Engineer: The target is a bacterial TfoX N-terminal domain-containing protein: MPDHPTDLFHDVATTALTQPGVATGTMMGFPCLRVGGAFFASCDHRTGDLIVKLPRHRVEQLIDAGRGKPFAPAGRTFREWVLIDDRDEARWVGLIDEARRFVSGQS

The starting minibinder is: NKKRIKKLKKKVRKLLRKYKKKVGKKSSEATNKEIMYYEMLLTDEDVTEKELKKAAKKLKKLN

Predicted complex (target, then binder):
């Protein structure tokens, strides 16, 4: 049982860390994952919800299917980021890997 | 204009790096969220010149 809101993110992050060039980091206290210095996953430290960077069409697809929510910090929607508020570990592992591949291919 | 966006991103990136050094590990949750927001803007496909100019102005004030 997770004891802290970010516990699931930390658990699933271990799978991503097996990939070349993936590193953990903190973004000023927020847990995050980077590949080649590029940020591709994090979580809300209060709720534990996952955020991942994906292509716009994929984000739209997830939101339209009811499988993700818009991510709009400070009222600004980021169309290449999606919020995942379930707690399905296998799904999170898959989404994080998808985000890693997307961000790796951008640079 | 792509060239102006590139220049503005470079400017914002420099200011953000300086700000992150200034605040260090003692920064508040609100400051941390603000820094994350700017990092996300810098890699956003849809970022505008207006947004980048606003970010640069704010970061200059914070530094």
């Amino acid at each position: 049982m997770p004891d802290h809101p970010t516990d699931l993110f930390h658990d699933v992050a271990t799978t991503a860390l097996t990939q070349p060039g993936v590193a953990t980091g903190t973004m000023m206290g927020f847990p995050c994952l980077r590949v080649g210095g590029a940020f591709f996953a994090s979580c809300d430290h209060r709720t534990g919800d996952l955020i991942v960077k994906l292509p716009r069409h994929r984000v739209e697809q997830l939101i339209d299917a009811g499988r993700g929510k818009p991510f709009a910090p400070a009222g600004r929607t980021f169309r290449e980021w999606v919020l995942i508020d379930d707690r399905d570990e296998a799904r999170w592992v898959g989404l994080i890997d998808e985000a890693r591949r997307f961000v790796s291919g951008q640079s | 204009n792509k060239k102006r966006i590139k220049k503005l991103k470079k400017k914002v990136r420099k200011l953000l790096r300086k700000y992150k050094k200034k605040v260090g590990k003692k920064s508040s949750e609100a400051t941390n969220k603000e820094i994350m927001y700017y990092e996300m803007l810098l890699t956003d496909e849809d970022v505008t010149e207006k947004e980048l100019k606003k970010a640069a102005k704010k970061l200059k004030k914070l530094n």

Analyst: Every structure and binding outcome here is computed, not measured.

Engineer: Suppose someone swapped in Ile35→Val, Leu41→Thr and Thr43→Ile. On the target, Ile35 touches Met28, Leu41 touches Arg76 and Phe78, and Thr43 hydrogen-bonds to Lys53. Would that upgrade binding?

Analyst: No, a large predicted downgrade. Ile43 finds target Met27 and Phe39, but Val35 loses contact, Thr41 only grazes Phe78, and the binder shifts, breaking three salt bridges. The smaller side chains may leave too little packing.

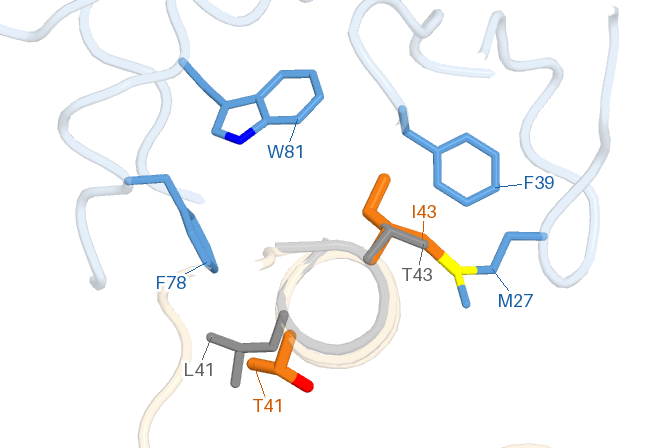
Thr43→Ile and Leu41→Thr near target Met27, Phe39 and Phe78, with the old binder overlaid on the new pose (old side chains gray, new orange, target blue). Each close-up shows one of several predicted models, with close polar atoms joined by dashes; the text follows the consensus of the predictions, so the two can differ.

Engineer: Do Tyr37→Phe and Glu39→Tyr make a better binder? Tyr37 rests against target Arg76 and Phe78; Glu39 touches Met27 and pairs with Arg34.

Analyst: No, it's predicted to be about the same. Phe37 adds target Pro73, while Tyr39 keeps Met27 without the salt bridge. Extra packing may offset lost polar contacts.

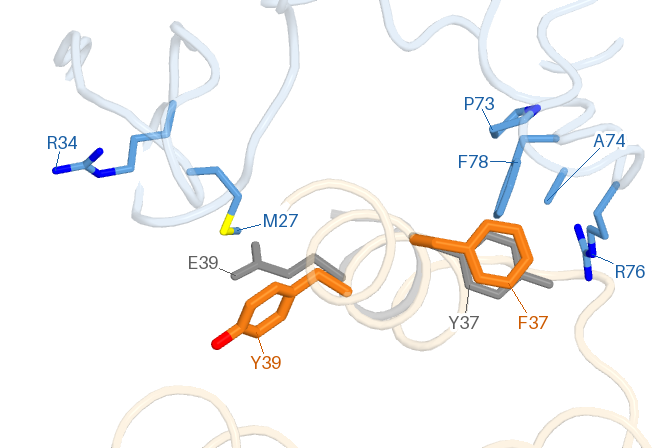
Tyr37→Phe and Glu39→Tyr with target Met27, Arg34, Pro73 and Phe78.

Engineer: What's your verdict on Met36→Tyr with Glu51→Gln? Met36, in the second helix, lies against target Met27 and Phe39, and Glu51, in the third, pairs with Arg76.

Analyst: A major hindrance, by prediction. No reliable pose emerges, so I can only suspect the rigid ring or the lost charge.

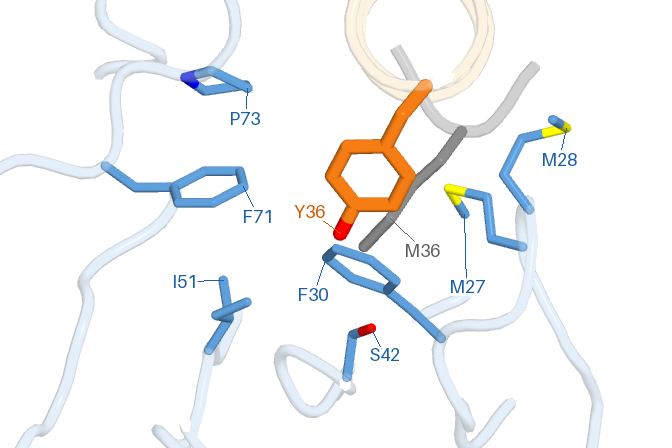
Met36→Tyr with target Met27, Phe30 and Phe71.

Engineer: Does a variant with Val23→Ala, Met36→Ile and Leu41→Gln retain, exceed or fall short of the best design so far? Val23 has no lasting contact; the others sit on the target's Met27 and Phe78 patches.

Analyst: It falls short in the prediction. Ile36 trades target Phe39 for Phe30, and Gln41 keeps only Phe78. Branched isoleucine may fit less well than flexible methionine.

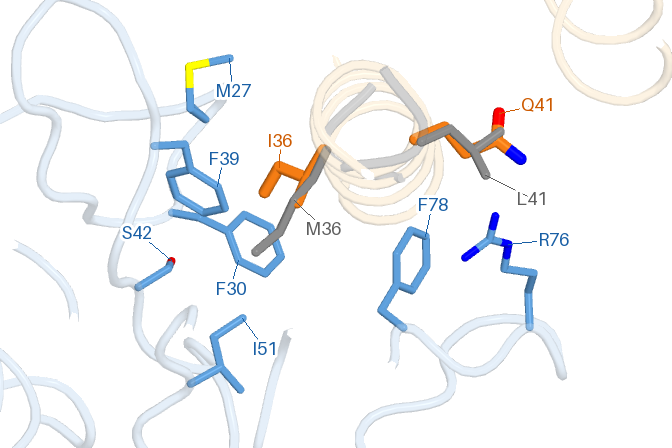
Met36→Ile and Leu41→Gln with target Met27, Phe30, Phe39 and Phe78.

Engineer: Good or bad for binding: Val23→Met, Met36→Val and Glu45→Tyr? Besides the free Val23 and packed Met36, this changes loop residue Glu45, which pairs with target Arg56 but sits against like-charged Glu80.

Analyst: Very bad, as modelled. Val36 touches target Met27 and Met28 but misses Phe39, and Tyr45 turns to Lys53 and Gln106. Valine may lack the reach needed.

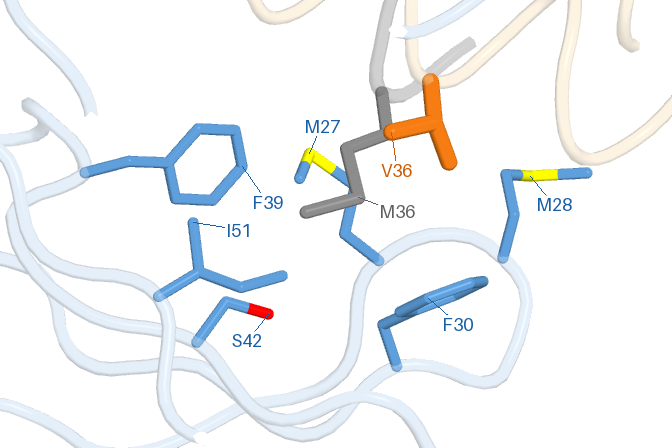
Met36→Val with target Met27, Met28 and Phe39.

Engineer: Would Lys33→Phe, Tyr37→Arg and Leu41→Val be an upgrade? Lys33 leans on target Phe30, the other two on Arg76 and Phe78.

Analyst: No, a steep predicted downgrade. Phe33 adds target Pro73 and Val41 keeps its partners, but Arg37 moves to Pro73 and Ala74, and two salt bridges vanish elsewhere. Arginine probably sits poorly beside the target's positive Arg76.

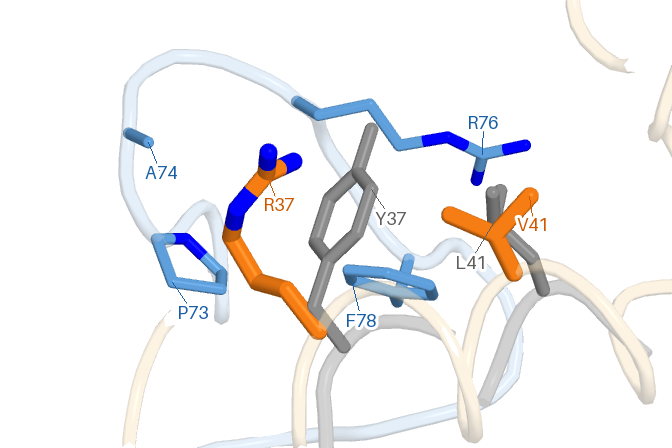
Tyr37→Arg and Leu41→Val with target Pro73, Ala74, Arg76 and Phe78.

Engineer: Do Glu39→Ser, Glu45→Asp and Glu51→Arg improve the binder? Those glutamates pair with target Arg34, Arg56 and Arg76, respectively.

Analyst: No, it's predicted to be worse. The pose changes, Ser39 meets target Met28 and Phe30, and neither Asp45 nor Arg51 holds a contact. Losing all three pairings, with one charge reversed, plausibly unsettles it.

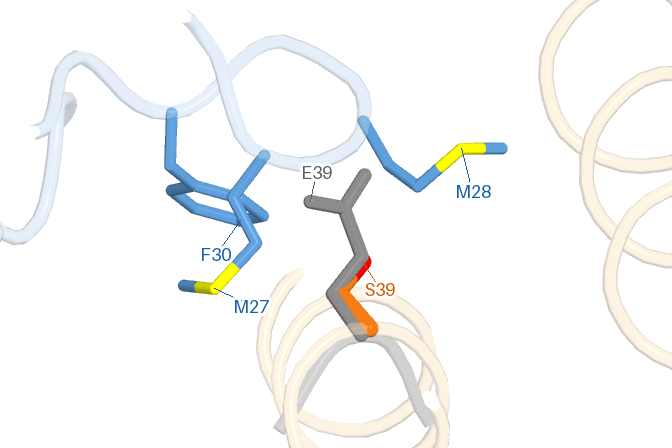
Glu39→Ser near target Met27, Met28 and Phe30, with the old binder overlaid on the new pose.

Engineer: Help, hindrance or neither: Glu29→Asp, Asp46→Asn and Glu51→Asp? These pair with target Arg46, Arg56 and Arg76, and Glu29 also touches His45.

Analyst: A large predicted hindrance. Asp29 and Asp51 keep their salt bridges, but neutral Asn46 leaves target Arg56, as does the binder's Glu45. Leaving that arginine unpaired is a likely cost.

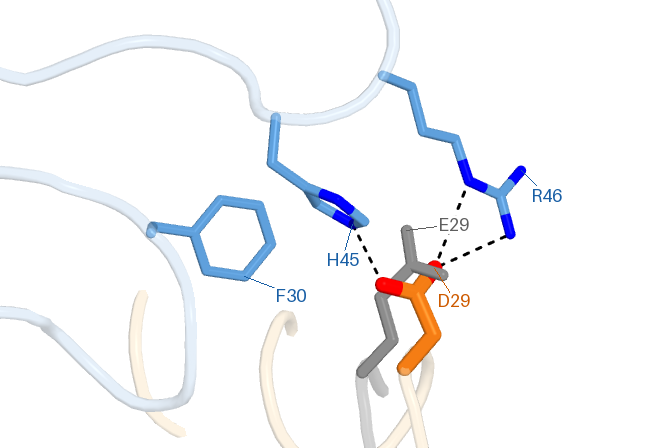
Glu29→Asp with target His45 and Arg46.

Engineer: How does Asp44→Ser with Val47→Tyr compare with the best design so far? In the loop, Asp44 pairs with target Arg76 and touches Phe78, while Val47 brushes Arg76.

Analyst: It falls far short in the prediction, with no dependable pose. Serine cannot supply the charge, and tyrosine may crowd the loop.

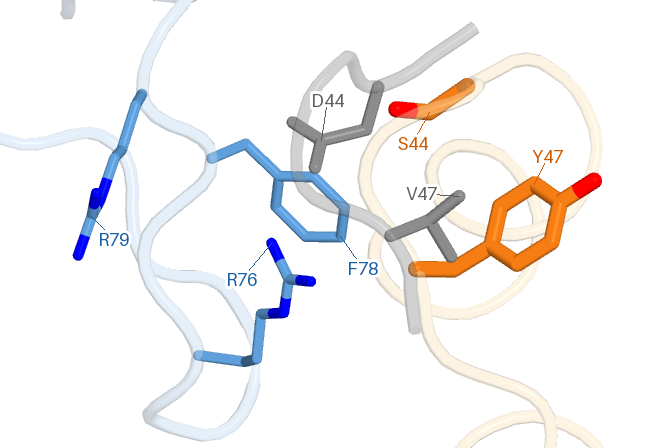
Asp44→Ser and Val47→Tyr with target Arg76, Phe78 and Arg79.

Engineer: Good or bad: Asp44→Tyr and Glu45→Asp, at the loop's partners for target Arg76 and Arg56?

Analyst: Very bad, computationally. Again the binder has no trustworthy placement. Asp44 is the edited position both variants share, suggesting its charge matters.

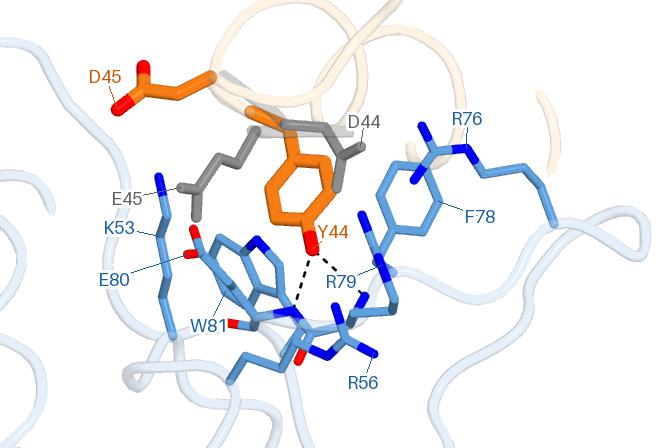
Asp44→Tyr and Glu45→Asp with target Arg56, Arg76 and Glu80.

Engineer: Suppose we combine Met36→Tyr, Leu41→Gln and Thr43→Ile, whose current partners include target Met27, Phe78 and Lys53, respectively. An upgrade?

Analyst: No, a large predicted downgrade. Tyr36 reaches target Met27, Phe30 and Phe71 and hydrogen-bonds to Ser42, but Ile43 abandons Lys53, and the binder's Glu39 and Glu45 lose their salt bridges. The ring can fit, though perhaps by disturbing its neighbours.

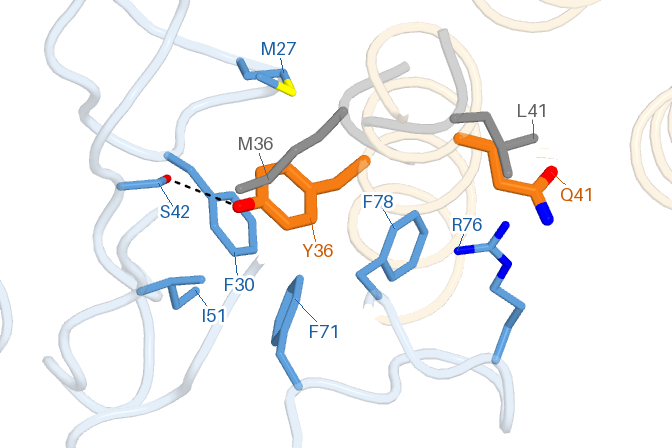
Met36→Tyr and Leu41→Gln with target Phe30, Ser42, Phe71 and Phe78.

Engineer: Do Tyr37→Trp, Leu41→Lys and Glu51→Trp make a better binder? All three currently contact target Arg76.

Analyst: No, a much worse one by prediction, without a credible pose. Adding bulk and positive charge around that arginine while removing an acid probably suits it badly.

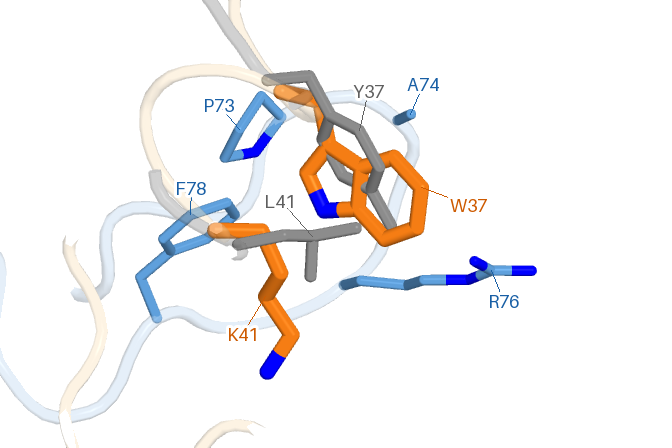
Tyr37→Trp and Leu41→Lys with target Pro73, Arg76 and Phe78.

Engineer: Your verdict on Asp44→Asn and Glu45→Leu, replacing the acids facing target Arg76 and Arg56?

Analyst: A severe predicted hindrance, and the pose is uncertain. Asparagine resembles aspartate in shape, which again hints at charge, though Asp44 never changes alone.

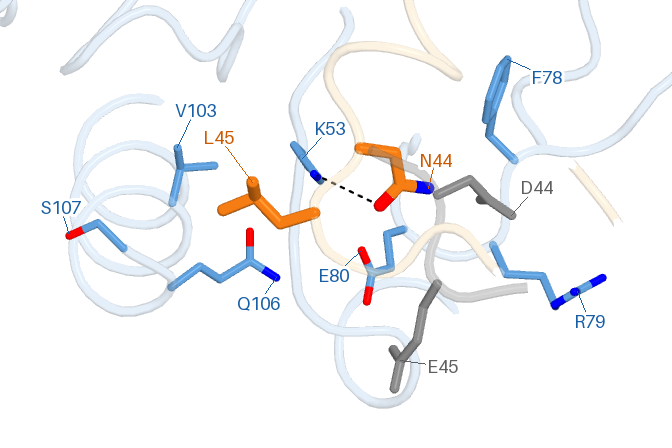
Asp44→Asn and Glu45→Leu with target Lys53, Phe78 and Glu80.

Engineer: Do Lys25→Tyr, Glu39→Lys and Leu41→Tyr retain, exceed or fall short of current binding? Lys25 has no stable partner, Glu39 meets target Met27 and Arg34, and Leu41 meets Arg76 and Phe78.

Analyst: They roughly retain it, as modelled. Tyr25 reaches target Met28 and Gly29, Lys39 lies along Met27, Met28 and Phe39, and Tyr41 keeps leucine's partners, though Tyr37 loses them. The Arg34 salt bridge looks dispensable.

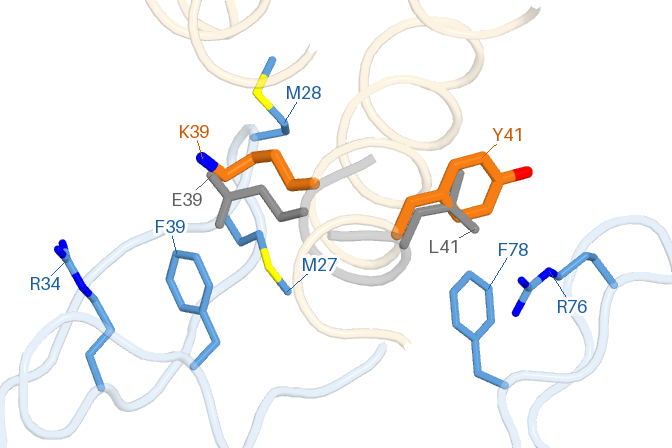
Glu39→Lys and Leu41→Tyr with target Met27, Arg34, Arg76 and Phe78.

Engineer: Good or bad: Gly24→Lys, Tyr37→Phe and Glu45→Pro? Gly24 skims target Met28, Tyr37 touches Arg76 and Phe78, and Glu45 meets Arg56 and Glu80.

Analyst: Good, by prediction, and this becomes the best design so far. Lys24 still skims Met28, Phe37 adds target Pro73, and Pro45 rests on Glu80. Proline may stiffen the loop and relieve repulsion enough to outweigh the lost salt bridge, but no edit is isolated.

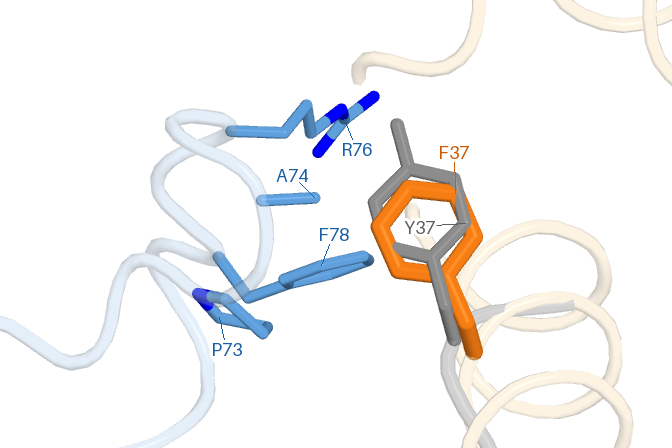
Tyr37→Phe with target Pro73, Arg76 and Phe78.

Engineer: From that design, would Glu29→Asp, Lys33→Ala and Leu41→Ile be an upgrade? Glu29 now grazes target His45, Lys33 touches Phe30, and Leu41 touches Arg76 and Phe78.

Analyst: No, a predicted downgrade. Asp29 stays peripheral, Ala33 hardly reaches Phe30, and Ile41 keeps only Phe78. Thinner packing is a plausible cause.

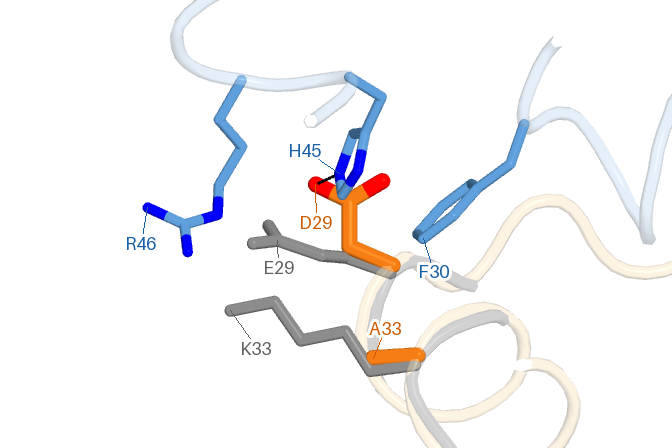
Glu29→Asp and Lys33→Ala near target Phe30, His45 and Arg46, with the old binder overlaid on the new pose.

Engineer: Do Lys24→Met and Phe37→Ala improve it? Lys24 brushes target Met28, and Phe37 covers Pro73, Arg76 and Phe78.

Analyst: No, predicted binding is worse. Met24 has no lasting contact, and Ala37 keeps Pro73 and Phe78 but loses Arg76. A methyl group probably cannot cover that loop as a ring does.

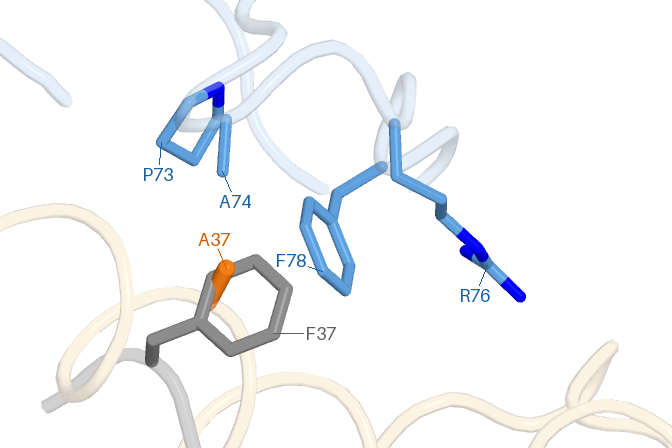
Phe37→Ala with target Pro73, Arg76 and Phe78.

Engineer: Help, hindrance or neither: Met40→Phe and Val47→Ala? Met40 nestles among target Phe71, Phe78 and Trp81, while Val47 grazes Arg76.

Analyst: A predicted help, so both edits stay. Phe40 and Ala47 keep the same partners, and Phe37 gains target Ala74, although Leu41 loses its packing and Thr43 one hydrogen bond. A ring may fill this aromatic pocket better, though Ala47 could contribute.

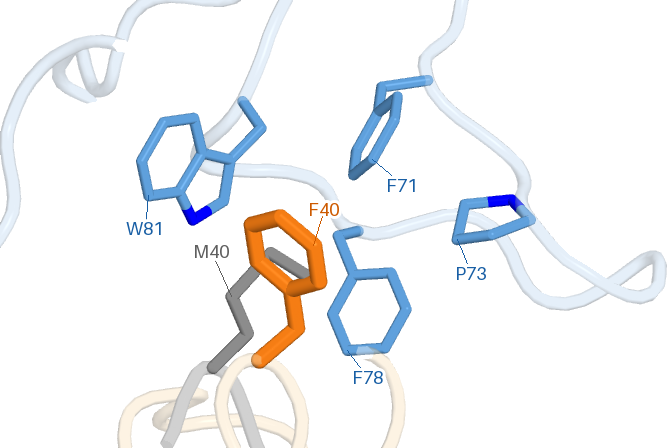
Met40→Phe with target Phe71, Phe78 and Trp81.

Engineer: Which design is best overall?

Analyst: That last variant, carrying Gly24→Lys, Tyr37→Phe, Met40→Phe, Glu45→Pro and Val47→Ala, with a confidently predicted interface: NKKRIKKLKKKVRKLLRKYKKKVKKKSSEATNKEIMFYEFLLTDPDATEKELKKAAKKLKKLN

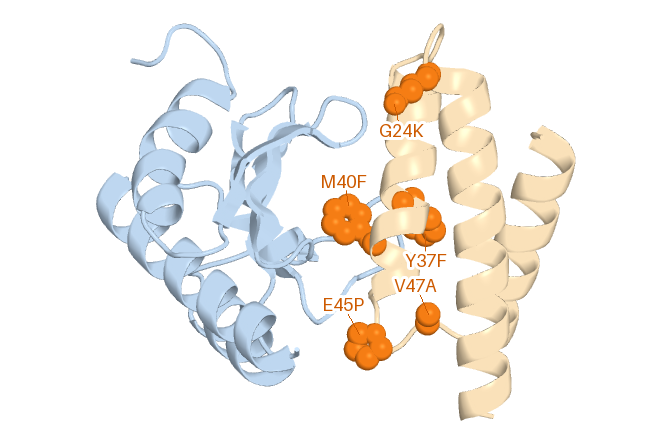
The final complex, with the target pale blue, the binder pale orange and changed side chains as orange spheres.

Engineer: What does this target want from a binder?

Analyst: The predictions favor a nonpolar face on the second helix: phenylalanine at 40 in the target's Phe71, Phe78 and Trp81 pocket, a ring at 37 over Arg76 and Phe78, and flexible Met36 and Ile35 against the Met27 and Met28 patch. Around it, they favor binder Asp44 and Glu51 facing target Arg76, Asp46 facing Arg56, and Thr43 beside Lys53. Positions 39 and 45 can give up their charge, with proline suiting 45.

Since edits always come in groups, the cautions are inferences: avoid neutralizing Asp44 or Asp46, putting branched or bulky residues at 36, shrinking 37, or adding positive charge beside target Arg76.